Edits to an antibody Fv modelled against a DUF1257 domain-containing protein

The target was a DUF1257 domain-containing protein from Eubacteriales, or possibly one domain of it: MSHWSRVKTNINNMEILECAAKKLGCSISRNSTARGYKNMALKGEMVIAVPGSPYDVAVNRNEDGTLSLTTDWYLGYVAKVLGPDFGRLKQQYALEMARKRAAILGAAVTEETMSDGTVRMRIRGV

The starting antibody Fv was: VH: EVQLVQSGAEVKKPGESLKISCKGSGYTFTDYNIGWVRQMPGKGLEWMGIIETLRLYSRYSPSFQGQVTISADKSISTAYLQWSSLKASDTAMYYCAREIEESEPDVGFIWGQGTMVTVSS VL: DIQMTQSPSTLSASVGDRVTITCRASQSISNNLAWYQQRPGKAPKLLIYKASTLQSGVPSRFSGSGSGTEFTLTISSLQPDDFATYYCQHFDQYTGQFTFGQGTKVEIK

Here is the predicted structure of the unmutated complex.
């Protein structure tokens, strides 16, 4: 019997998802094979190795550009780290997206050279 | 024939370490997970934890997390339950149990004969 | 956290009696419940899984019923070998938690 469970998400940024997973203590590989129950295996464009878990998460992009996450929930190994239904991972993803947006807005510091040769720095808010 | 043979009874003092064993025979050891169950004298069954024998990952009941270590040695088809420092309250019968079906653990367990552990000063 | 409560804790019965043991879950567990028998000095033995499915080799006098939060083990005609302690057990595959009921001892009257 297969224990694989596929969750389609609204997540679409692979790099931010990788950052989120790493913040939760996971390791990442690309174009690799996720481990499932017993010796079951599933290919992933990204594979999230969960600490303390014999099971991995396979990440694959859908035709609409969103990402699907597939894992084996057996015995709670994955859920202990990533939350039920990937809730903790999804929360961390949202935090990393907000952190990236804040960094972009903070990096919108502009320099203006005034007519007397001095440099004024202007910080733009959202 | 599928069998789980546990190590013999133990009499220990508080503070001593102990490692008891459960040897599986008659099947492929890495195809089935092994759980451990405690039964205190005159009491019911308490789940302690389980080991995934293919990759050697353990999962514990919250009551036993940090209290015991569950491990296995695939080369000799043996699972272990280990204490670093025994307490008198560890006096109990300990069972290992193997899931009957590879993919449906809720169909039940085959049980070892038990290992009595007595911890007294 | 799902708790399993058995009733009664002890039951006195005679050979030939119909015996009923109840297990209640603190929240719905669908049919994810097993029943075990433990004779004195022996390891537990699986009787029933998935609430109502009889394990191979178990006598047909044993039956299980229920779903959701209330489950029953029935022995239609008690035999001498049936004086034992019975446990219900739930497994939550998502949290990885196994929970036993506290047991029901069936004694000779």
């Amino acid at each position: 019997m297969s224990h694989w469970s596929r969750v389609k998400t609204n997540i679409n940024n692979m790099e931010i998802l990788e950052c989120a997973a790493k913040k939760l203590g996971c390791s990442i590989s690309r174009n690799s094979t996720a481990r499932g129950y017993k010796n079951m295996a599933l290919k992933g464009e990204m594979v999230i190795a969960v600490p303390g878990s014999p099971y991995d998460v396979a990440v694959n992009r859908n035709e609409d550009g969103t990402l699907s996450l597939t894992t084996d929930w057996y015995l709670g190994y994955v859920a202990k780290v990533l939350g039920p239904d990937f809730g903790r991972l999804k929360q961390q993803y949202a935090l990393e997206m907000a952190r990236k947006r804040a960094a972009i807005l903070g990096a919108a510091v502009t320099e203006e050279t005034m007519s007397d040769g001095t440099v004024r720095m202007r910080i733009r808010g959202v | 024939e599928v069998q789980l043979v546990q190590s013999g009874a133990e009499v220990k003092k508080p503070g001593e370490s102990l490692k008891i064993s459960c040897k599986g025979s008659g099947y492929t050891f890495t195809d089935y997970n092994i759980g451990w169950v405690r039964q205190m004298p005159g009491k019911g069954l308490e789940w302690m934890g389980i080991i995934e024998t293919l990759r050697l990952y353990s999962r514990y009941s919250p009551s036993f997390q940090g209290q015991v270590t569950i491990s296995a040695d695939k080369s000799i088809s043996t699972a272990y339950l280990q204490w670093s420092s025994l307490k008198a309250s560890d006096t109990a019968m300990y069972y290992c149990a193997r899931e009957i079906e590879e993919s449906e653990p809720d169909v039940g367990f085959i049980w070892g004969q038990g290992t009595m552990v007595t911890v007294s000063s | 956290d799902i708790q399993m409560t058995q009733s009664p804790s002890t039951l006195s019965a005679s050979v030939g009696d119909r015996v009923t043991i109840t297990c209640r879950a603190s929240q719905s567990i669908s049919n994810n419940l097993a029943w075990y028998q433990q004779r004195p000095g022996k390891a537990p033995k699986l009787l029933i899984y998935k609430a109502s499915t009889l394990q191979s080799g178990v006598p047909s006098r044993f039956s299980g019923s229920g779903s959701g939060t209330e489950f029953t083990l029935t022995i239609s005609s008690l035999q001498p070998d049936d004086f034992a302690t019975y446990y219900c057990q739930h497994f939550d595959q998502y949290t990885g938690q196994f929970t036993f009921g506290q047991g029901t001892k069936v004694e000779i009257k």

The site on the target centred on a stretch running from Trp73 to Lys80, with Pro84 nearby. It also took in Tyr37 and Lys38, the loop from Gly52 to Tyr55, and the N-terminus. Binder residues are marked VH or VL, residues without a prefix belong to the target, and numbering is sequential along each chain.

All structures and binding outcomes described here came from computation, and none was measured. Each round edited the parent, meaning the best design so far, and was compared with it.

Round 1 combined VH Ser103Asp with VL Gln93Glu. VH Ser103, in CDR-H3, lay at the fringe of Met1, His3 and Tyr37, while VL Gln93, in CDR-L3, rested against Tyr74 and shared a backbone hydrogen bond with Leu75. Predicted binding was essentially unchanged, and the parent was kept. VH Asp103 remained peripheral. VL Glu93 left Tyr74 but preserved the backbone bond, which needs no particular side chain. A salt bridge from VH Glu99 to Lys38 also disappeared, with no evident net cost.

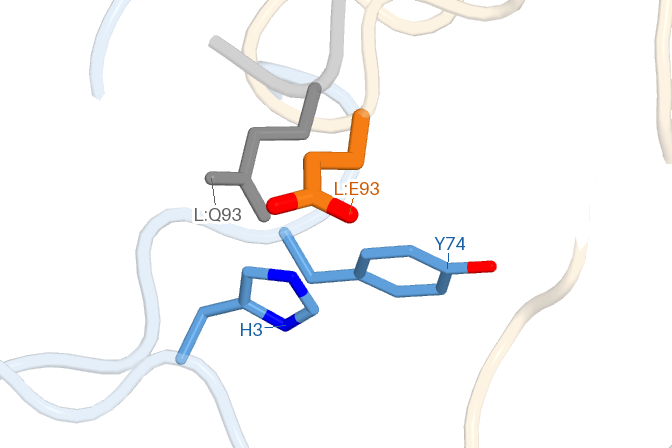
VL Gln93Glu is shown with target His3 and Tyr74, with the old side chain gray, the new one orange and target residues blue, as in all close-ups. Only one of the repeated predictions is pictured each time, with dashes for its possible hydrogen bonds; the text goes by what most predictions agree on, which may be fewer bonds.

Round 2 tested VH Glu52Thr in CDR-H2, where the glutamate made only glancing contact with Pro54, Tyr55 and Tyr77. The result was a predicted loss. The complex could not be modelled with confidence, so no new contacts could be assigned. A short, branched threonine may have lacked the reach to approach the tyrosines, although the parent's faint contacts did little to explain the result.

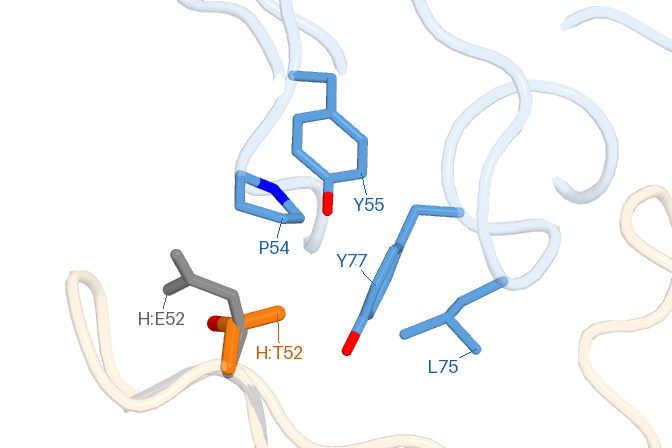
VH Glu52Thr is shown with target Pro54, Tyr55, Leu75 and Tyr77.

Round 3 made two CDR-H2 edits, VH Arg55Asp/Tyr57Pro. VH Arg55 lay against Pro54 and the like-charged Arg35, and it hydrogen-bonded to the backbone of Gly36 and Lys38. VH Tyr57 covered Gly52, Ser53, Pro54 and Tyr77, and its backbone hydrogen-bonded to Tyr77. A large predicted loss followed, with no reliable placement of the binder. Proline lacks both an aromatic ring and a backbone amide hydrogen and can distort a loop, which made it a plausible cause, but its effect could not be separated from that of the aspartate.

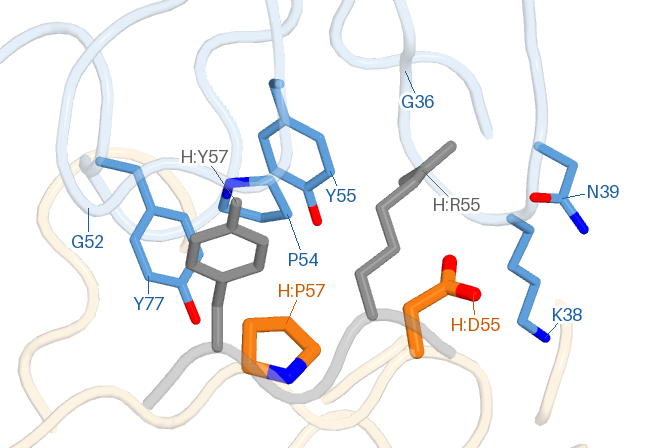
VH Arg55Asp/Tyr57Pro is shown with target Gly36, Lys38, Asn39, Gly52, Pro54, Tyr55 and Tyr77.

In round 4, VH Glu104His replaced a CDR-H3 glutamate that leaned on Met1. This gave a predicted gain, and the variant became the parent. The histidine had no persistent contact with the target, so direct interactions did not account for the improvement. Removing a negative charge from an acid-rich loop may have changed the loop's preferred shape or lowered the cost of bringing it out of water.

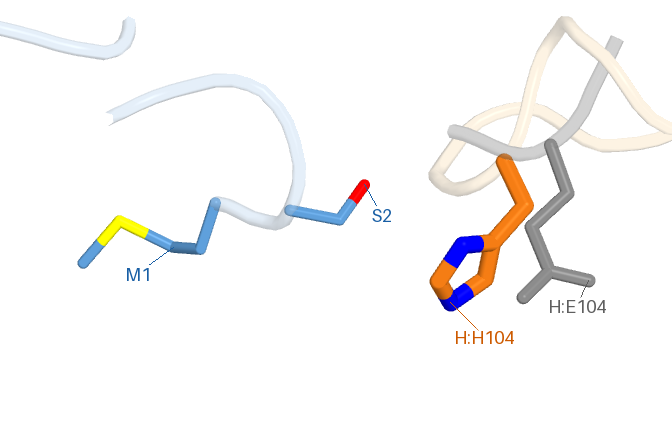
VH Glu104His is shown with target Met1 and Ser2.

Round 5 introduced VH Ser58Arg at a CDR-H2 position that only grazed Tyr77. The variant showed a predicted loss and was dropped. The arginine engaged Tyr77 no more than the serine had, and neighbouring VH Tyr57 lost its backbone hydrogen bond to that residue. The larger side chain may have shifted the loop while adding no useful contact of its own.

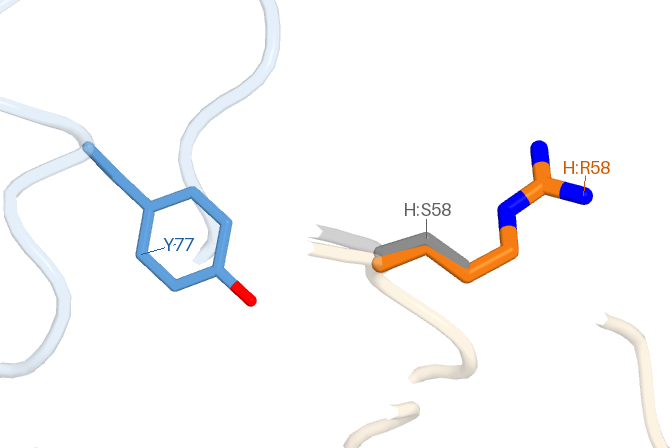
VH Ser58Arg is shown with target Tyr77.

Round 6 applied VH Tyr57Val/Ser58Val, changing the ring that spanned Gly52 to Pro54 and Tyr77, together with the serine at the edge of Tyr77. The predicted loss was large. VH Val57 retained the backbone hydrogen bond and contact with Pro54 and Tyr77, but it no longer reached Gly52 or Ser53. VH Val58 stayed marginal. The backbone bond was thus not enough to sustain predicted binding. Reduced coverage of the target loop was a likely reason, although the second valine may have contributed.

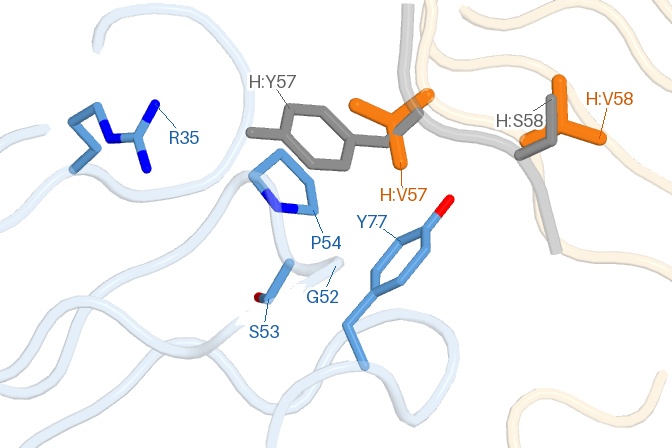
VH Tyr57Val/Ser58Val is shown with target Arg35, Gly52, Ser53, Pro54 and Tyr77.

Round 7 paired VH Arg55Ser with VL Phe91Tyr. The arginine still sat against Arg35 and Pro54, bonded to the backbone of Gly36 and Lys38, and the CDR-L3 phenylalanine lay against Tyr74 and Leu75. The pair produced a predicted gain, and both edits were carried forward. VH Ser55 merely brushed Pro54, while VL Tyr91 formed a hydrogen bond to the Leu75 backbone. Unedited VH Glu52 also gained a hydrogen bond to Tyr55 and settled against Tyr74 and Leu75. Relief of repulsion from Arg35, the added hydroxyl and closer seating of CDR-H2 could each have helped, and neither edit could be credited alone.

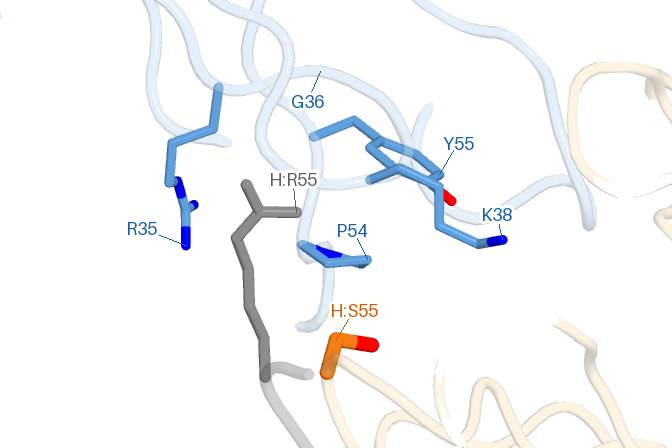
VH Arg55Ser is shown with target Arg35, Gly36, Lys38, Pro54 and Tyr55.

Round 8 tested VH Asp106Asn, at a CDR-H3 residue with no lasting target contact. A predicted gain made this variant the new parent. The asparagine likewise stayed clear of the target, and adjacent VH Pro105 moved off Tyr74, so the contacts offered no explanation. As in round 4, the edit removed an acid from CDR-H3, suggesting an indirect effect of charge or loop shape. However, adding acids at two positions in round 1 had made little difference, which argued against a simple rule about net charge.

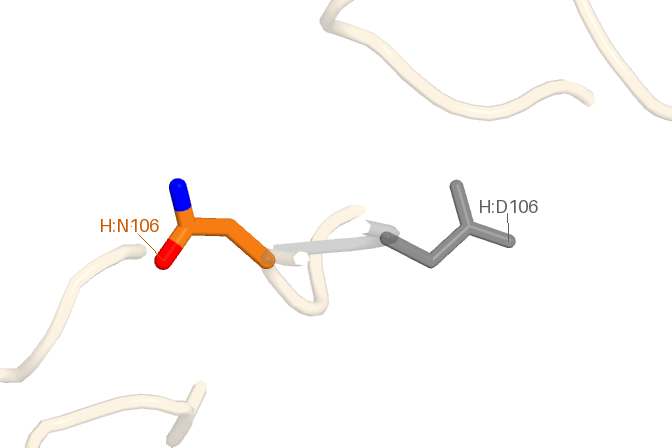
VH Asp106Asn is shown with the old binder laid onto the new pose and no target residue near enough to draw.

Round 9 combined VH Ile50Leu/Glu99Ser. In the parent, VH Ile50 pressed against Leu75, and VH Glu99 hydrogen-bonded to Tyr74. The outcome was a large predicted loss. The leucine made only slight contact with Leu75, and the serine did not engage the target. VH Asn33 lost its hydrogen bond to Tyr37, and VL Tyr91 lost its hold on both Tyr74 and the Leu75 backbone. New packing elsewhere against Tyr37 and Tyr74 did not compensate. Together, the edits appeared to unsettle the network around Tyr74 and Leu75.

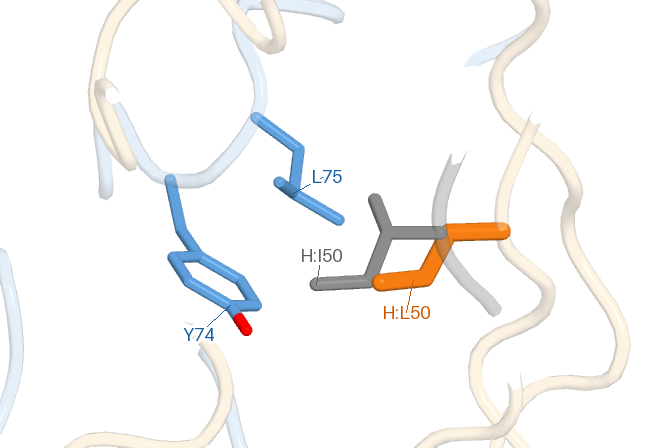
VH Ile50Leu is shown with target Tyr74 and Leu75.

In round 10, VH Asn33Trp replaced a CDR-H1 asparagine that hydrogen-bonded to Tyr37 and Tyr74. It brought a large predicted loss. The tryptophan kept a bond to Tyr74 and reached Leu75, but it gave up the bond to Tyr37. VH Glu52 came away from Tyr74 and VH Arg59 from Leu75. Although new polar contacts appeared, including a salt bridge from VH Asp31 to Lys38, the bulky indole probably crowded a space suited to a small amide bridging the tyrosines.

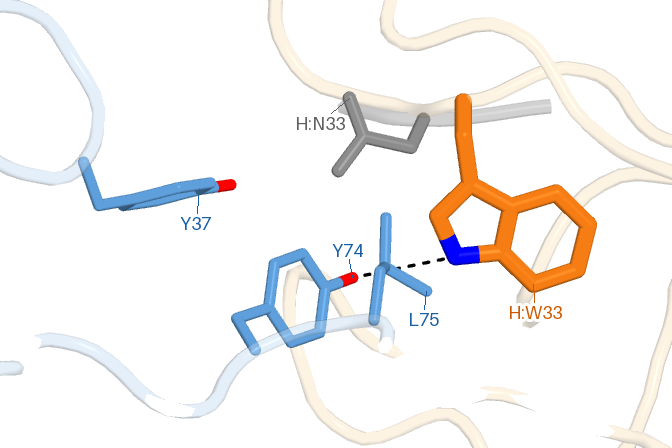
VH Asn33Trp is shown with target Tyr37, Tyr74 and Leu75.

Round 11 joined VH Glu102Asp with VL Gly96Pro. VH Glu102 formed a salt bridge with Lys38 and backbone hydrogen bonds to Tyr37 and Lys38, while VL Gly96 skirted Leu75 and Gly76. The combination registered a predicted loss. The shorter aspartate preserved the salt bridge and the bond to Tyr37, but not the backbone bond to Lys38. The proline packed against Leu75, yet VL Phe98 lost contact with that residue and VL Gln93 lost its backbone bond to Gly76. Either the shorter reach or a stiffer CDR-L3 could have been responsible.

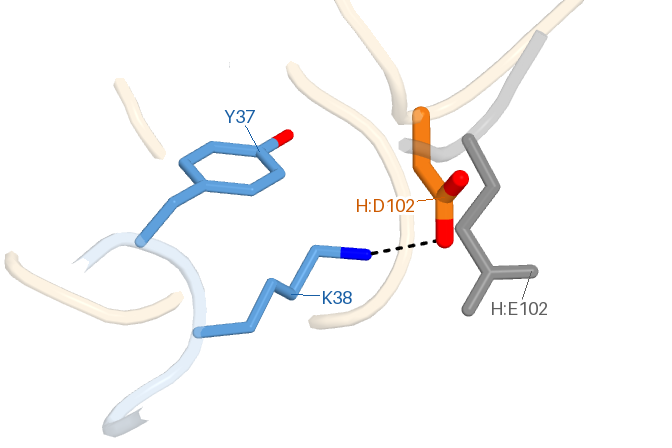
VH Glu102Asp is shown with target Tyr37 and Lys38.

Round 12 tested VH Pro105Ile, where the proline now rested on His3. There was no appreciable predicted change, and the parent was retained. The isoleucine left His3 and only skimmed Ser2, suggesting that this contact with the target's N-terminus contributed little.

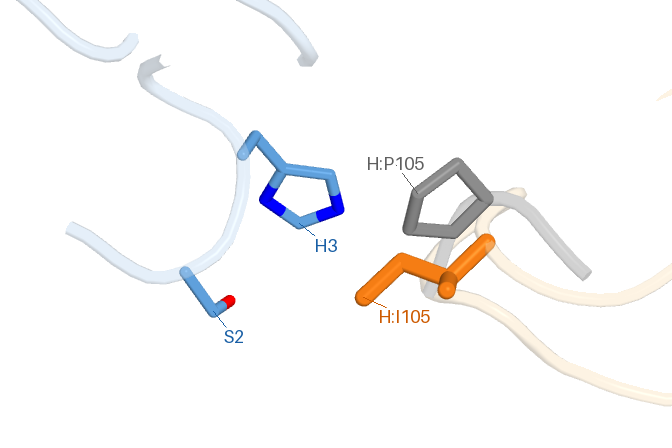
VH Pro105Ile is shown with target Ser2 and His3.

Round 13 applied VH Ile50Leu/Tyr57Leu, altering the isoleucine on Leu75 and the tyrosine across Gly52, Ser53, Pro54 and Tyr77. A predicted loss resulted. This time VH Leu50 stayed packed against Leu75, whereas VH Leu57 held only Pro54. The backbone bond from VH Glu102 to Tyr37 and the contact of VL Phe98 with Leu75 were also lost. The smaller footprint at VH position 57 was the more apparent cause, although the edits were not separated.

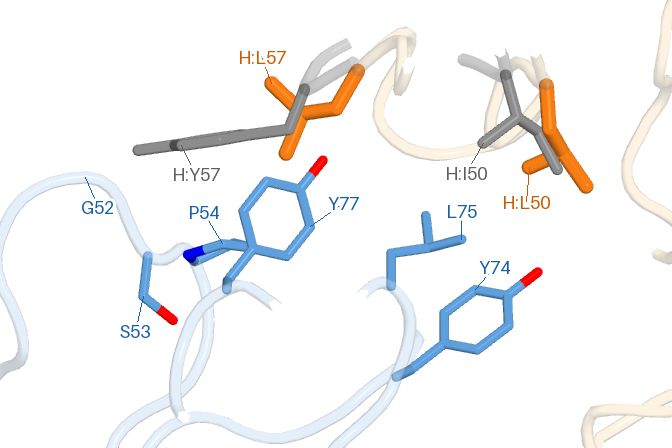
VH Ile50Leu/Tyr57Leu is shown with target Gly52, Ser53, Pro54, Tyr74, Leu75 and Tyr77.

Round 14 changed that same tyrosine alone, with VH Tyr57Asn, at its seat on the Gly52 to Pro54 loop and Tyr77. This too was a predicted loss. The asparagine made only weak contact with Pro54 and Tyr77, and the same VH Glu102 and VL Phe98 contacts disappeared as in round 13. Read alongside the proline, valine and leucine variants, this single edit supported the inference that the patch needed a broad, flat ring.

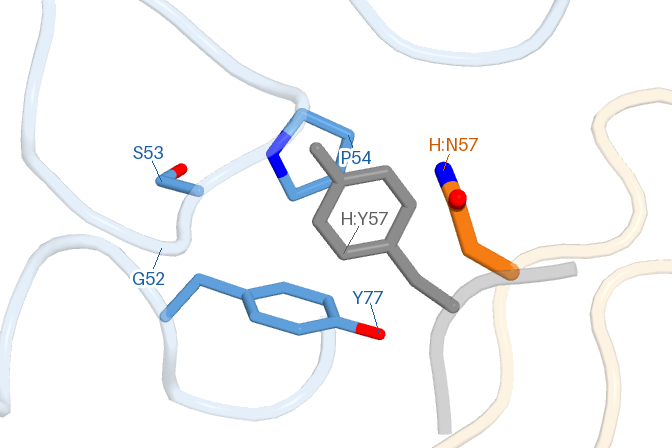
VH Tyr57Asn is shown with target Gly52, Ser53, Pro54 and Tyr77.

Round 15 introduced VL Tyr91Ser, replacing the residue that lay against Tyr74 and hydrogen-bonded to the Leu75 backbone. The edit led to a predicted loss. The serine had no stable target contact, and CDR-L3 rearranged: VL Gln93 switched its backbone bond from Gly76 to Leu75, while VL Tyr94 bonded to Gly76 and left Ala79. VH Glu102 again lost its bond to Tyr37. A hydroxyl alone appeared insufficient without the ring to supply reach and packing.

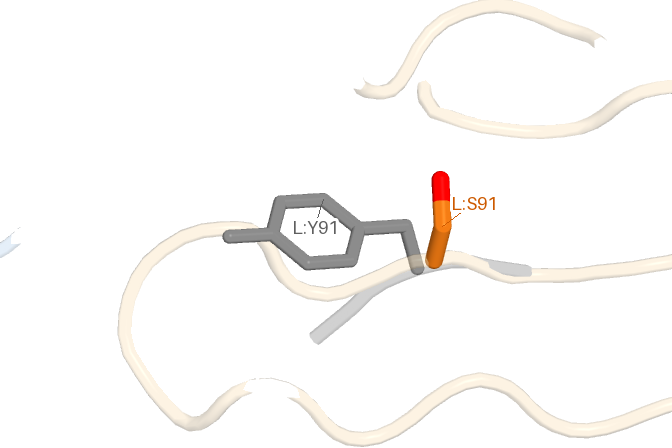
VL Tyr91Ser is shown with the old binder laid onto the new pose and no target residue near enough to draw.

The best design overall came from round 8. It carried VH Arg55Ser/Glu104His/Asp106Asn and VL Phe91Tyr, had a confidently modelled interface, and showed a large predicted gain over the start.

Its sequence was: VH: EVQLVQSGAEVKKPGESLKISCKGSGYTFTDYNIGWVRQMPGKGLEWMGIIETLSLYSRYSPSFQGQVTISADKSISTAYLQWSSLKASDTAMYYCAREIEESHPNVGFIWGQGTMVTVSS VL: DIQMTQSPSTLSASVGDRVTITCRASQSISNNLAWYQQRPGKAPKLLIYKASTLQSGVPSRFSGSGSGTEFTLTISSLQPDDFATYYCQHYDQYTGQFTFGQGTKVEIK

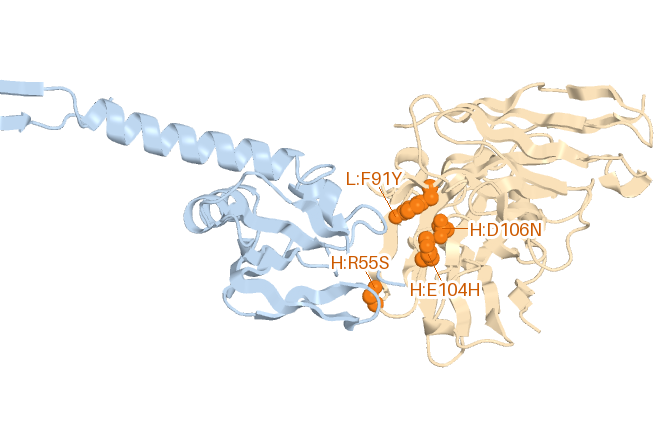
The whole final complex is shown with the target pale blue, the binder pale orange and side chains that differ from the start as orange spheres.

The predictions favored a binder that enclosed Tyr74 and Leu75 with both chains. Hydrophobic VH Ile50 and VL Phe98 met Leu75, and aromatic VL Tyr91 lay against Tyr74 while bonding to the Leu75 backbone. Polar side chains of suitable length served the target's tyrosines: compact VH Asn33 for Tyr37 and Tyr74, VH Glu99 for Tyr74, and VH Glu52 for Tyr55 and Tyr77. Around this centre, the models favored an aromatic ring at VH 57 across Gly52 to Pro54 and Tyr77, and they placed VH Glu102 against Lys38 and VL Tyr94 on Trp73, Ala79 and Pro84.

At the margins, the predictions favored non-acidic residues at VH 104 and 106 and tolerated isoleucine at VH 105. A small neutral residue at VH 55, near Arg35, was favored when tested together with VL Tyr91. The changes to avoid, on these predictions, were added bulk at VH 33 or 58, shortening VH Glu52, and removing the ring at VH 57 or VL 91. Changes at VH 50, 99 and 102 and VL 96 also accompanied predicted losses, but were tested only in pairs.